# Fitting a helix to acids, aromatics and exposed backbone

A protein surface that mixes acidic side chains, oily patches and exposed backbone asks a binder for several kinds of chemistry at once. It must cover the nonpolar parts without leaving nearby polar groups cut off from both water and a partner. Here that surface belongs to a septum formation-related domain-containing protein from Actinomycetes, and the binder is a 94-residue miniprotein.

The target, possibly one domain of the full protein: MASLALTLAGCGWFGPDEEDGAVGVLEVEVGQCFLAPDEVEAELSVLQRVACDVPHDQEAFAVVGYQSPDGQEPPGHPGEDVLSRFADGACVEQFGDYVGTHYLDSELYFTYLLPSVRGWEAGDSEIVCFVTSTGEKFEETVRGSAR

The starting binder: QEIYIRFFKFQDEEVDEEEVEKMLKEVKKFIKFFKKKEKKAKKKEKKEIKKILRKLKEAKWELKKGLVKIKYGGDEKKVKIKKLFKFEFELPPQ

Modelled complex:
């Protein structure tokens, strides 16, 4: 007669406690902080996540699904120009709520990642918005900072 | 007193980071100036000042976007800035 051994996973062992490491661009979550990529590439697949109290270059503040102006699903990838115009509007709209001041009153900047053609064909239609600076690294979250 | 504002046309012109930062600093200074003037302006002048502020904020948007493009543009250290208005304002002396 085989005994079933129950392994109790400790309460403190199954939480999300990994703050560092490679994160797929499709797995980015609002509030995560990242280093800038070491190299500029046409298509990024992973980002280097760090704790927000460690020096970092970017902080994700919004993940927004693309929506066409007429509300209809586009027949294919809308093109970089269309996606960029949507992202500009979506990111600036979310920036104020996250940071605590309107983008044009802020000393901070934003950039974003757009779905690639390949990602779009696999069902990715999301824009990821990041707070960034033009020089100095952050050493804390900018959430609610009104910077 | 009369206030004249000239915006330079940036259409088809490449500017480096230093020039963009200089332009951004100037735009910020003018926004601050016209916000103060708006508080004291009468109804007719206030309407004209709001038009000026809207154009200055559009310029600020384009300049901030330019700095992000320079940071993330790889080896390119120059950007084309969308056309900014070239016009002269004559505000009432009051």
């Amino acid at each position: 007669m085989a005994s079933l051994a129950l392994t109790l996973a400790g309460c403190g062992w199954f939480g999300p406690d990994e703050e560092d490491g490679a994160v797929g661009v499709l797995e980015v979550e609002v509030g995560q902080c990242f280093l800038a990529p070491d190299e500029v590439e046409a298509e990024l697949s992973v980002l280097q996540r760090v704790a927000c109290d460690v020096p970092h270059d970017q902080e994700a503040f919004a993940v927004v699904g693309y929506q066409s102006p007429d509300g209809q699903e586009p027949p294919g990838h809308p093109g970089e120009d269309v996606l960029s115009r949507f992202a500009d509007g979506a990111c600036v709209e979310q920036f104020g709520d996250y940071v605590g001041t309107h983008y044009l009153d802020s000393e901070l900047y934003f950039t974003y990642l757009l779905p690639s053609v390949r990602g779009w064909e696999a069902g990715d239609s999301e824009i990821v918005c990041f707070v960034t600076s033009t020089g100095e690294k952050f050493e804390e979250t900018v959430r609610g900072s009104a910077r | 007193q009369e206030i004249y504002i000239r915006f330079f046309k940036f259409q088809d012109e490449e500017v480096d980071e230093e020039e963009v930062e200089k332009m951004l600093k100037e735009v910020k200074k003018f926004i601050k100036f016209f916000k103060k003037k708006e508080k004291k302006a009468k109804k007719k002048e206030k309407k004209e000042i709001k038009k000026i502020l809207r154009k200055l904020k559009e310029a600020k948007w384009e300049l901030k976007k330019g700095l992000v493009k320079i940071k993330y543009g790889g080896d390119e250290k120059k950007v084309k800035i969308k056309k900014l208005f070239k016009f002269e304002f004559e505000l009432p002396p009051q």

All structures and shifts in binding described here are computed predictions, not laboratory measurements.

The binder's second helix supplies most of the interface, while Lys28 and Lys35 on its first helix form salt bridges with target Glu107 and Asp105. Each design is made from, and compared with, the best so far, called the working design.

## The middle of the second helix

The first design changes binder Lys64 to Leu, and predicted binding is greatly diminished. Lys64 lies against target Tyr103 and Tyr109 and hydrogen bonds to the backbone of Tyr103, Ser106 and Leu108. Leucine offers hydrocarbon but no side-chain donor, which may be why this binder cannot be placed reliably.

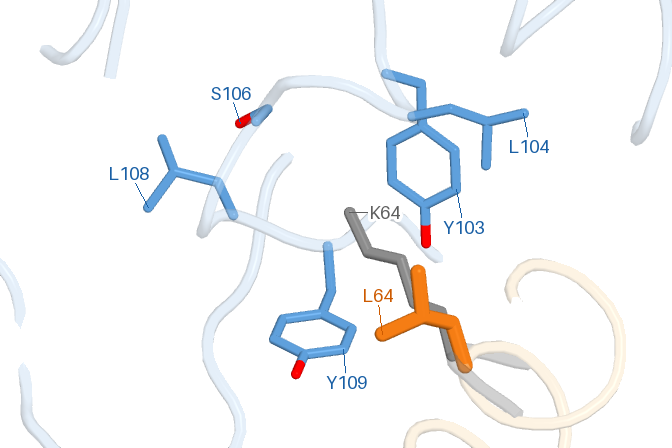
Lys64 to Leu on the earlier pose, with the old side chain gray, the new one orange, and target Tyr103, Leu104, Ser106, Leu108 and Tyr109 blue. Only one of the repeated predictions is pictured each time, with dashes for its possible hydrogen bonds; only those that persist from model to model count as bonds in the text.

The Lys64 to Tyr variant is also predicted to bind far worse, with no dependable pose. A ring might suit the neighboring target tyrosines, but its hydroxyl is probably a poor substitute for an ammonium group that can serve several backbone carbonyls at once.

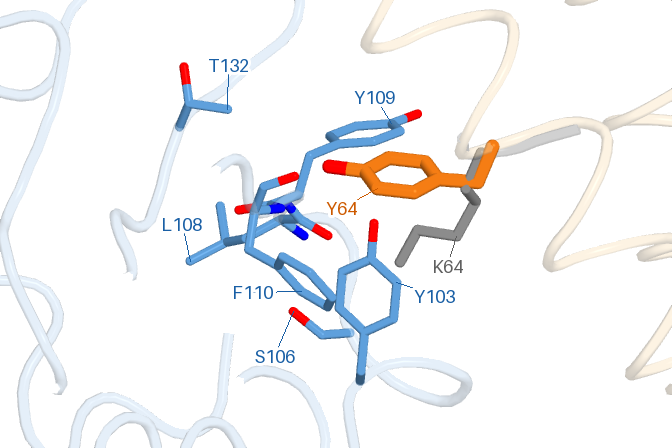
Lys64 to Tyr on the earlier pose, near target Tyr103, Ser106, Leu108 and Tyr109.

## The end of the second helix

Next, binder Leu24 to Asn, Val68 to Leu, Lys71 to Gln and Tyr72 to Arg are examined together. Modelled binding falls sharply. In the working design, Leu24 grazes target Tyr109, Val68 rests on it, Lys71 hydrogen bonds to the Ser133 backbone, and Tyr72 to Gln58 and Thr132. The new arrangement is uncertain, and no single change can be blamed.

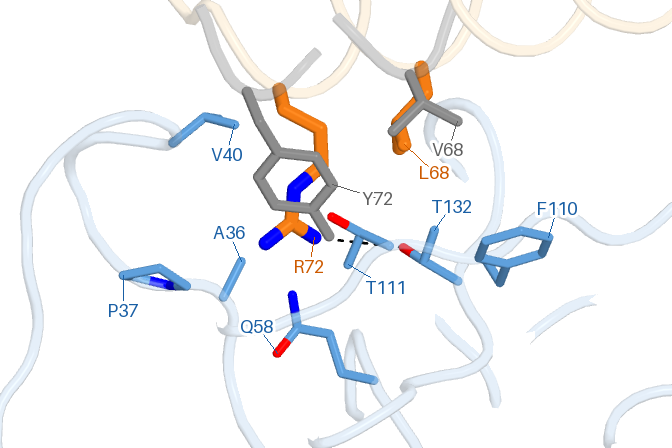
Tyr72 to Arg and Val68 to Leu, with target residues including Gln58, Phe110, Thr111 and Thr132.

With binder Lys71 to Arg alone, binding is expected to decrease steeply. The lysine fits against target Ser133 and Thr134, whereas the arginine variant finds no convincing position. Charge is conserved, so the broader guanidinium group may be the difficulty.

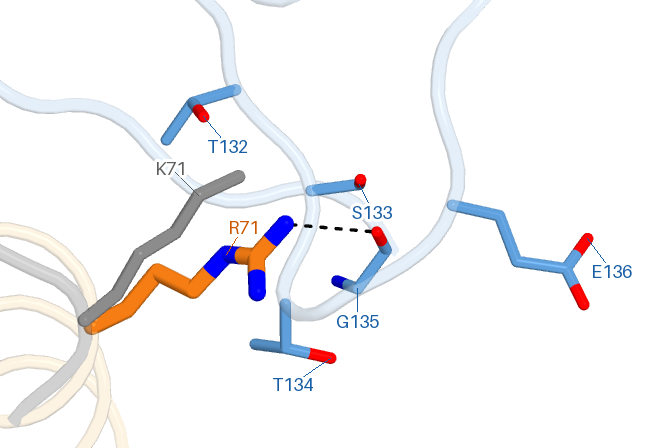
Lys71 to Arg beside the target stretch from Thr132 to Glu136.

## Around target Leu104 and Asp105

Binder Trp61 changes to Phe, and predicted binding is enhanced. Both rings contact target Asp88, Val92, Tyr103, Leu104 and Phe110, a largely nonpolar patch. Elsewhere, binder Leu67 now reaches target Thr134 and binder Val68 reaches Thr132, suggesting that the smaller ring lets the helix settle more snugly. This becomes the working design.

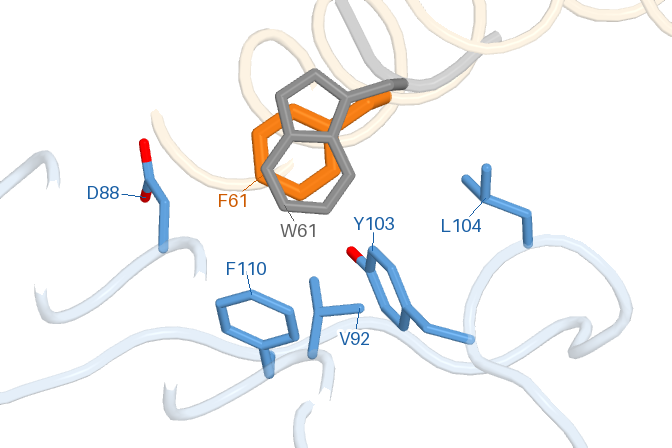
Trp61 to Phe among target Asp88, Val92, Tyr103, Leu104 and Phe110.

The binder variant Lys60 to Trp is computed to bind far worse. Tryptophan still touches target Leu104 but gives up lysine's hydrogen bond to its backbone. The pose also shifts: binder Lys71 loses its hold on target Ser133, and binder Tyr72 its bond to Gln58. The bulky indole plausibly nudges the whole helix out of place.

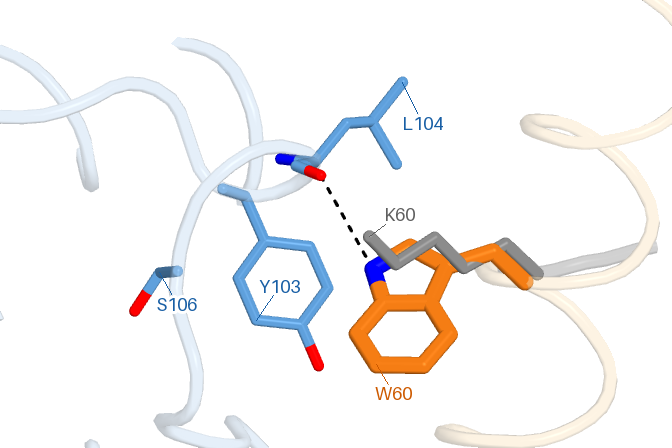
Lys60 to Trp next to target Tyr103, Leu104 and Ser106.

On the binder's first helix, Lys35 to Arg is examined, and predicted binding is essentially unaffected. In the current working design Lys35 only brushes target Asp105, while arginine forms a salt bridge with it. Water may compete for that pairing and limit its worth. Lys35 stays.

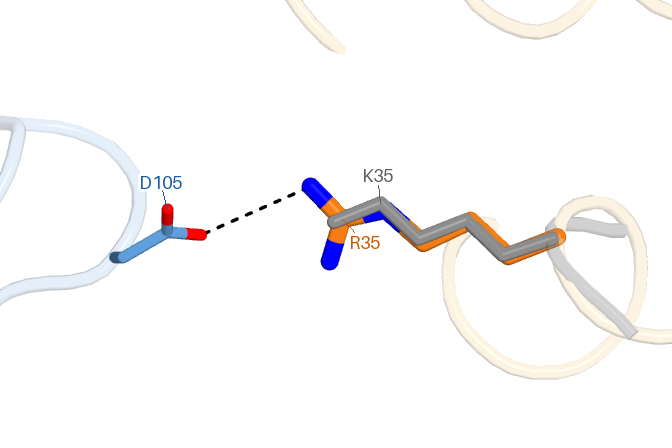
Lys35 to Arg opposite target Asp105.

## Along the helical face and its margins

Once binder Val20 to Ile, Lys60 to Leu, Tyr72 to Val and Leu91 to Glu are combined, binding is expected to increase. Leu60 forgoes the backbone bond but keeps a nonpolar contact with target Leu104, without tryptophan's bulk. Val72 trades tyrosine's hydrogen bonds to target Gln58 and Thr132 for contact with Thr134. Binder Lys71 moves its backbone bond from Ser133 to Thr134, which binder Leu67 no longer touches.

Binder positions 20, in the first helix, and 91, in a loop, have no lasting target contact before or after. The credit cannot be divided, and all four changes join Phe61 in the working design.

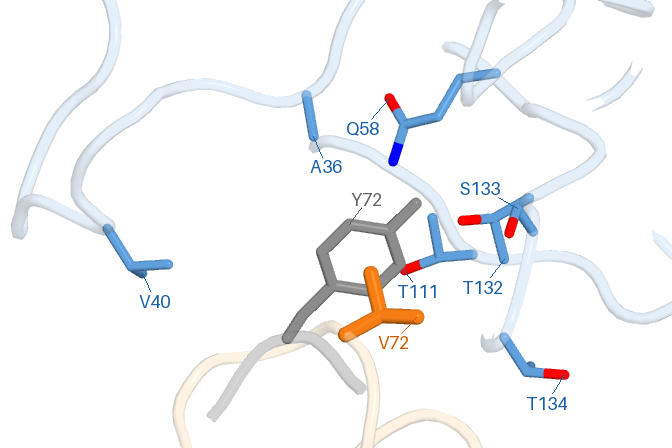
Tyr72 to Val, with target residues including Gln58, Thr132, Ser133 and Thr134.

The next design changes binder Lys57 to Val, Phe61 to Trp, Lys64 to Thr and Lys65 to Val; predicted binding drops heavily. No trustworthy pose emerges. The changes replace a side chain resting on target Leu104, restore the larger ring, and remove both Lys64's ammonium group and Lys65's salt bridge to target Asp88. Earlier single changes make positions 61 and 64 suspects.

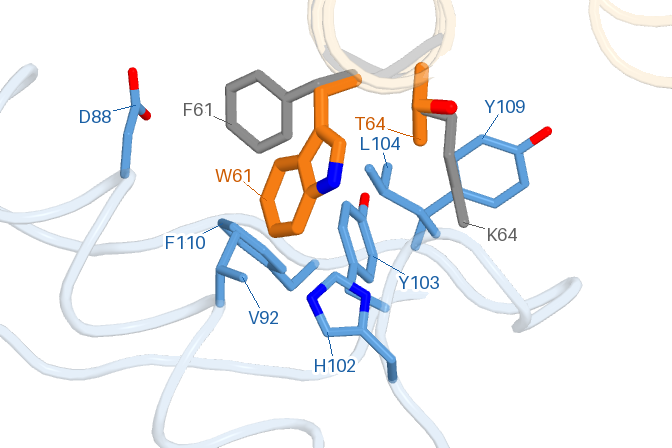
Phe61 to Trp and Lys64 to Thr on the earlier pose, near target Asp88, Tyr103, Leu104 and Tyr109.

The Arg54 to Glu variant is predicted to bind about as well. This binder position lies on the second helix, but neither side chain engages the target consistently, which probably explains why reversing its charge matters so little. Arg54 is kept.

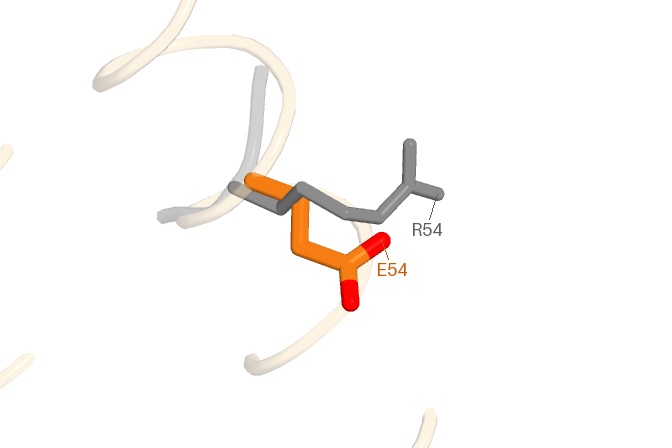
Arg54 to Glu, with no target residue close enough to draw.

Here binder Leu24 to Phe, Lys65 to Arg, Leu67 to Thr and Val72 to Leu are examined. Computed binding is much diminished. Beforehand, Leu24 skims target Tyr109, Leu67 leans on it, Lys65 pairs with Asp88 and Val72 meets Thr134. Disturbed packing around Tyr109 is one possibility, but the new complex is too uncertain to show a cause.

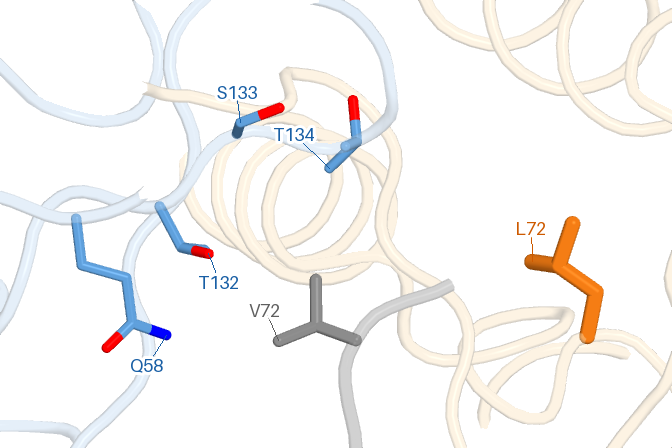
Val72 to Leu on the earlier pose, beside target Gln58, Thr132, Ser133 and Thr134.

With binder Lys64 to Leu, Lys65 to Arg, Leu67 to Gln and Gly73 to Asp, binding is expected to fall far below that of the working design. The binder has no clear placement. Gly73 sits in a loop without regular target contact, while the others engage the target backbone, Asp88 and Tyr109. Leu64 was already damaging alone and could be explanation enough.

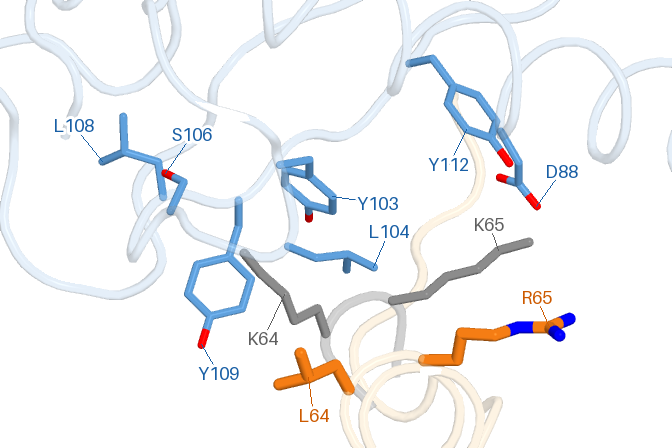
Lys64 to Leu and Lys65 to Arg on the earlier pose, near target Asp88, Tyr103, Ser106 and Tyr109.

## The target stretch from Tyr103 to Tyr109

Binder Lys35 to Arg returns in the newer working design, and predicted binding is greatly reduced. Here Lys35 already forms a salt bridge with target Asp105, and the arginine variant yields no reliable complex. The contacts do not explain why a previously neutral change now costs so much.

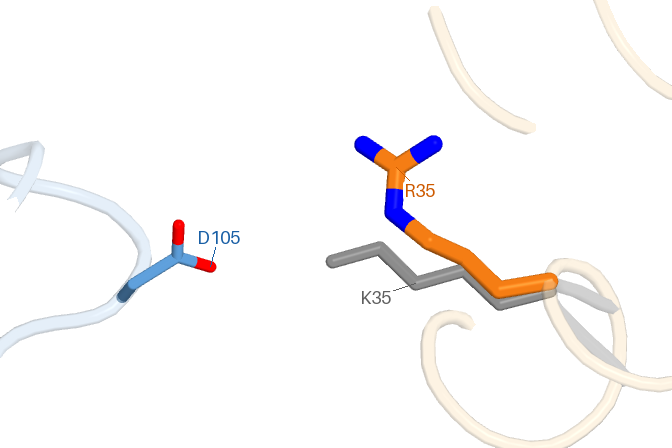
Lys35 to Arg on the earlier pose, with target Asp105.

The binder variant Lys57 to Phe is modelled as binding far worse. Lys57 lies against target Leu104, and with phenylalanine the docking becomes uncertain. A rigid ring may not fit where a flexible chain does, even beside a nonpolar partner.

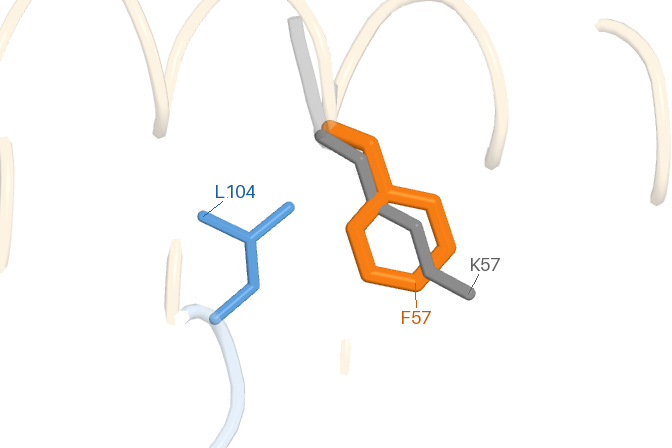
Lys57 to Phe on the earlier pose, with target Leu104.

Binder Leu24 to Val, Lys57 to Ser, Lys64 to Tyr and Leu67 to Val are examined together, and predicted binding is strongly diminished. Val24 loses a faint contact with target Tyr109, Ser57 hardly reaches Leu104, and Val67 still meets Tyr109. Tyr64 nestles against target Tyr103, Leu104 and Tyr109 but makes none of lysine's backbone bonds, and binder Lys71 loses its bond to Thr134. Packing seems unable to replace these polar links, though the changes cannot be separated.

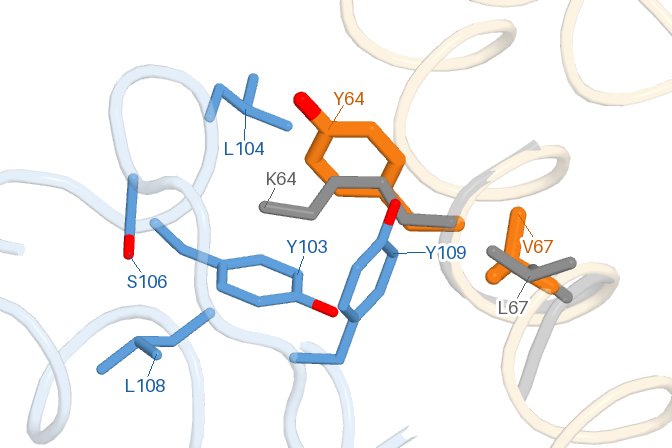
Lys64 to Tyr and Leu67 to Val among target Tyr103, Leu104, Ser106, Leu108 and Tyr109.

## The interface as a whole

The best design carries Val20 to Ile, Lys60 to Leu, Trp61 to Phe, Tyr72 to Val and Leu91 to Glu. It is predicted to bind far better than the start, with a confidently modelled interface.

Its sequence: QEIYIRFFKFQDEEVDEEEIEKMLKEVKKFIKFFKKKEKKAKKKEKKEIKKILRKLKEALFELKKGLVKIKVGGDEKKVKIKKLFKFEFEEPPQ

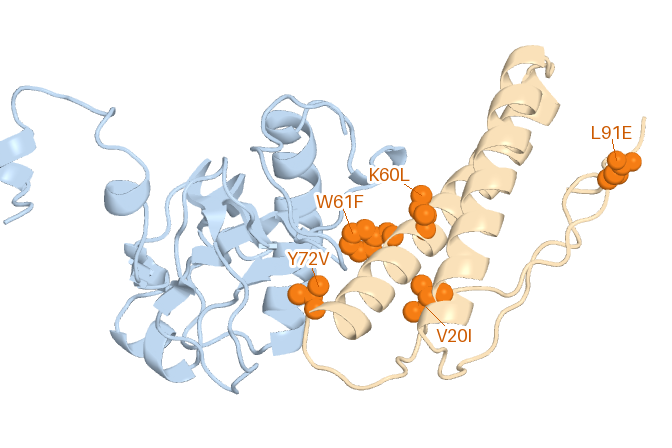
The final complex, with the target pale blue, the binder pale orange and side chains that differ from the start as orange spheres.

The predictions favor a binder with lysine at 64 to hydrogen bond to exposed target backbone, and phenylalanine over tryptophan at 61 to cover the nonpolar patch. Modest aliphatic side chains at 60, 67, 68 and 72 meet target Leu104, Tyr109, Thr132 and Thr134, though their individual worth is untested. Binder lysines at 28, 35 and 65 pair with target Glu107, Asp105 and Asp88, while Lys57 rests on Leu104 and Lys71 holds the Thr134 backbone.

The same predictions argue against replacing Lys64, putting large aromatic rings at 57 or 60, or assuming that arginine can stand in for lysine at 35 or 71.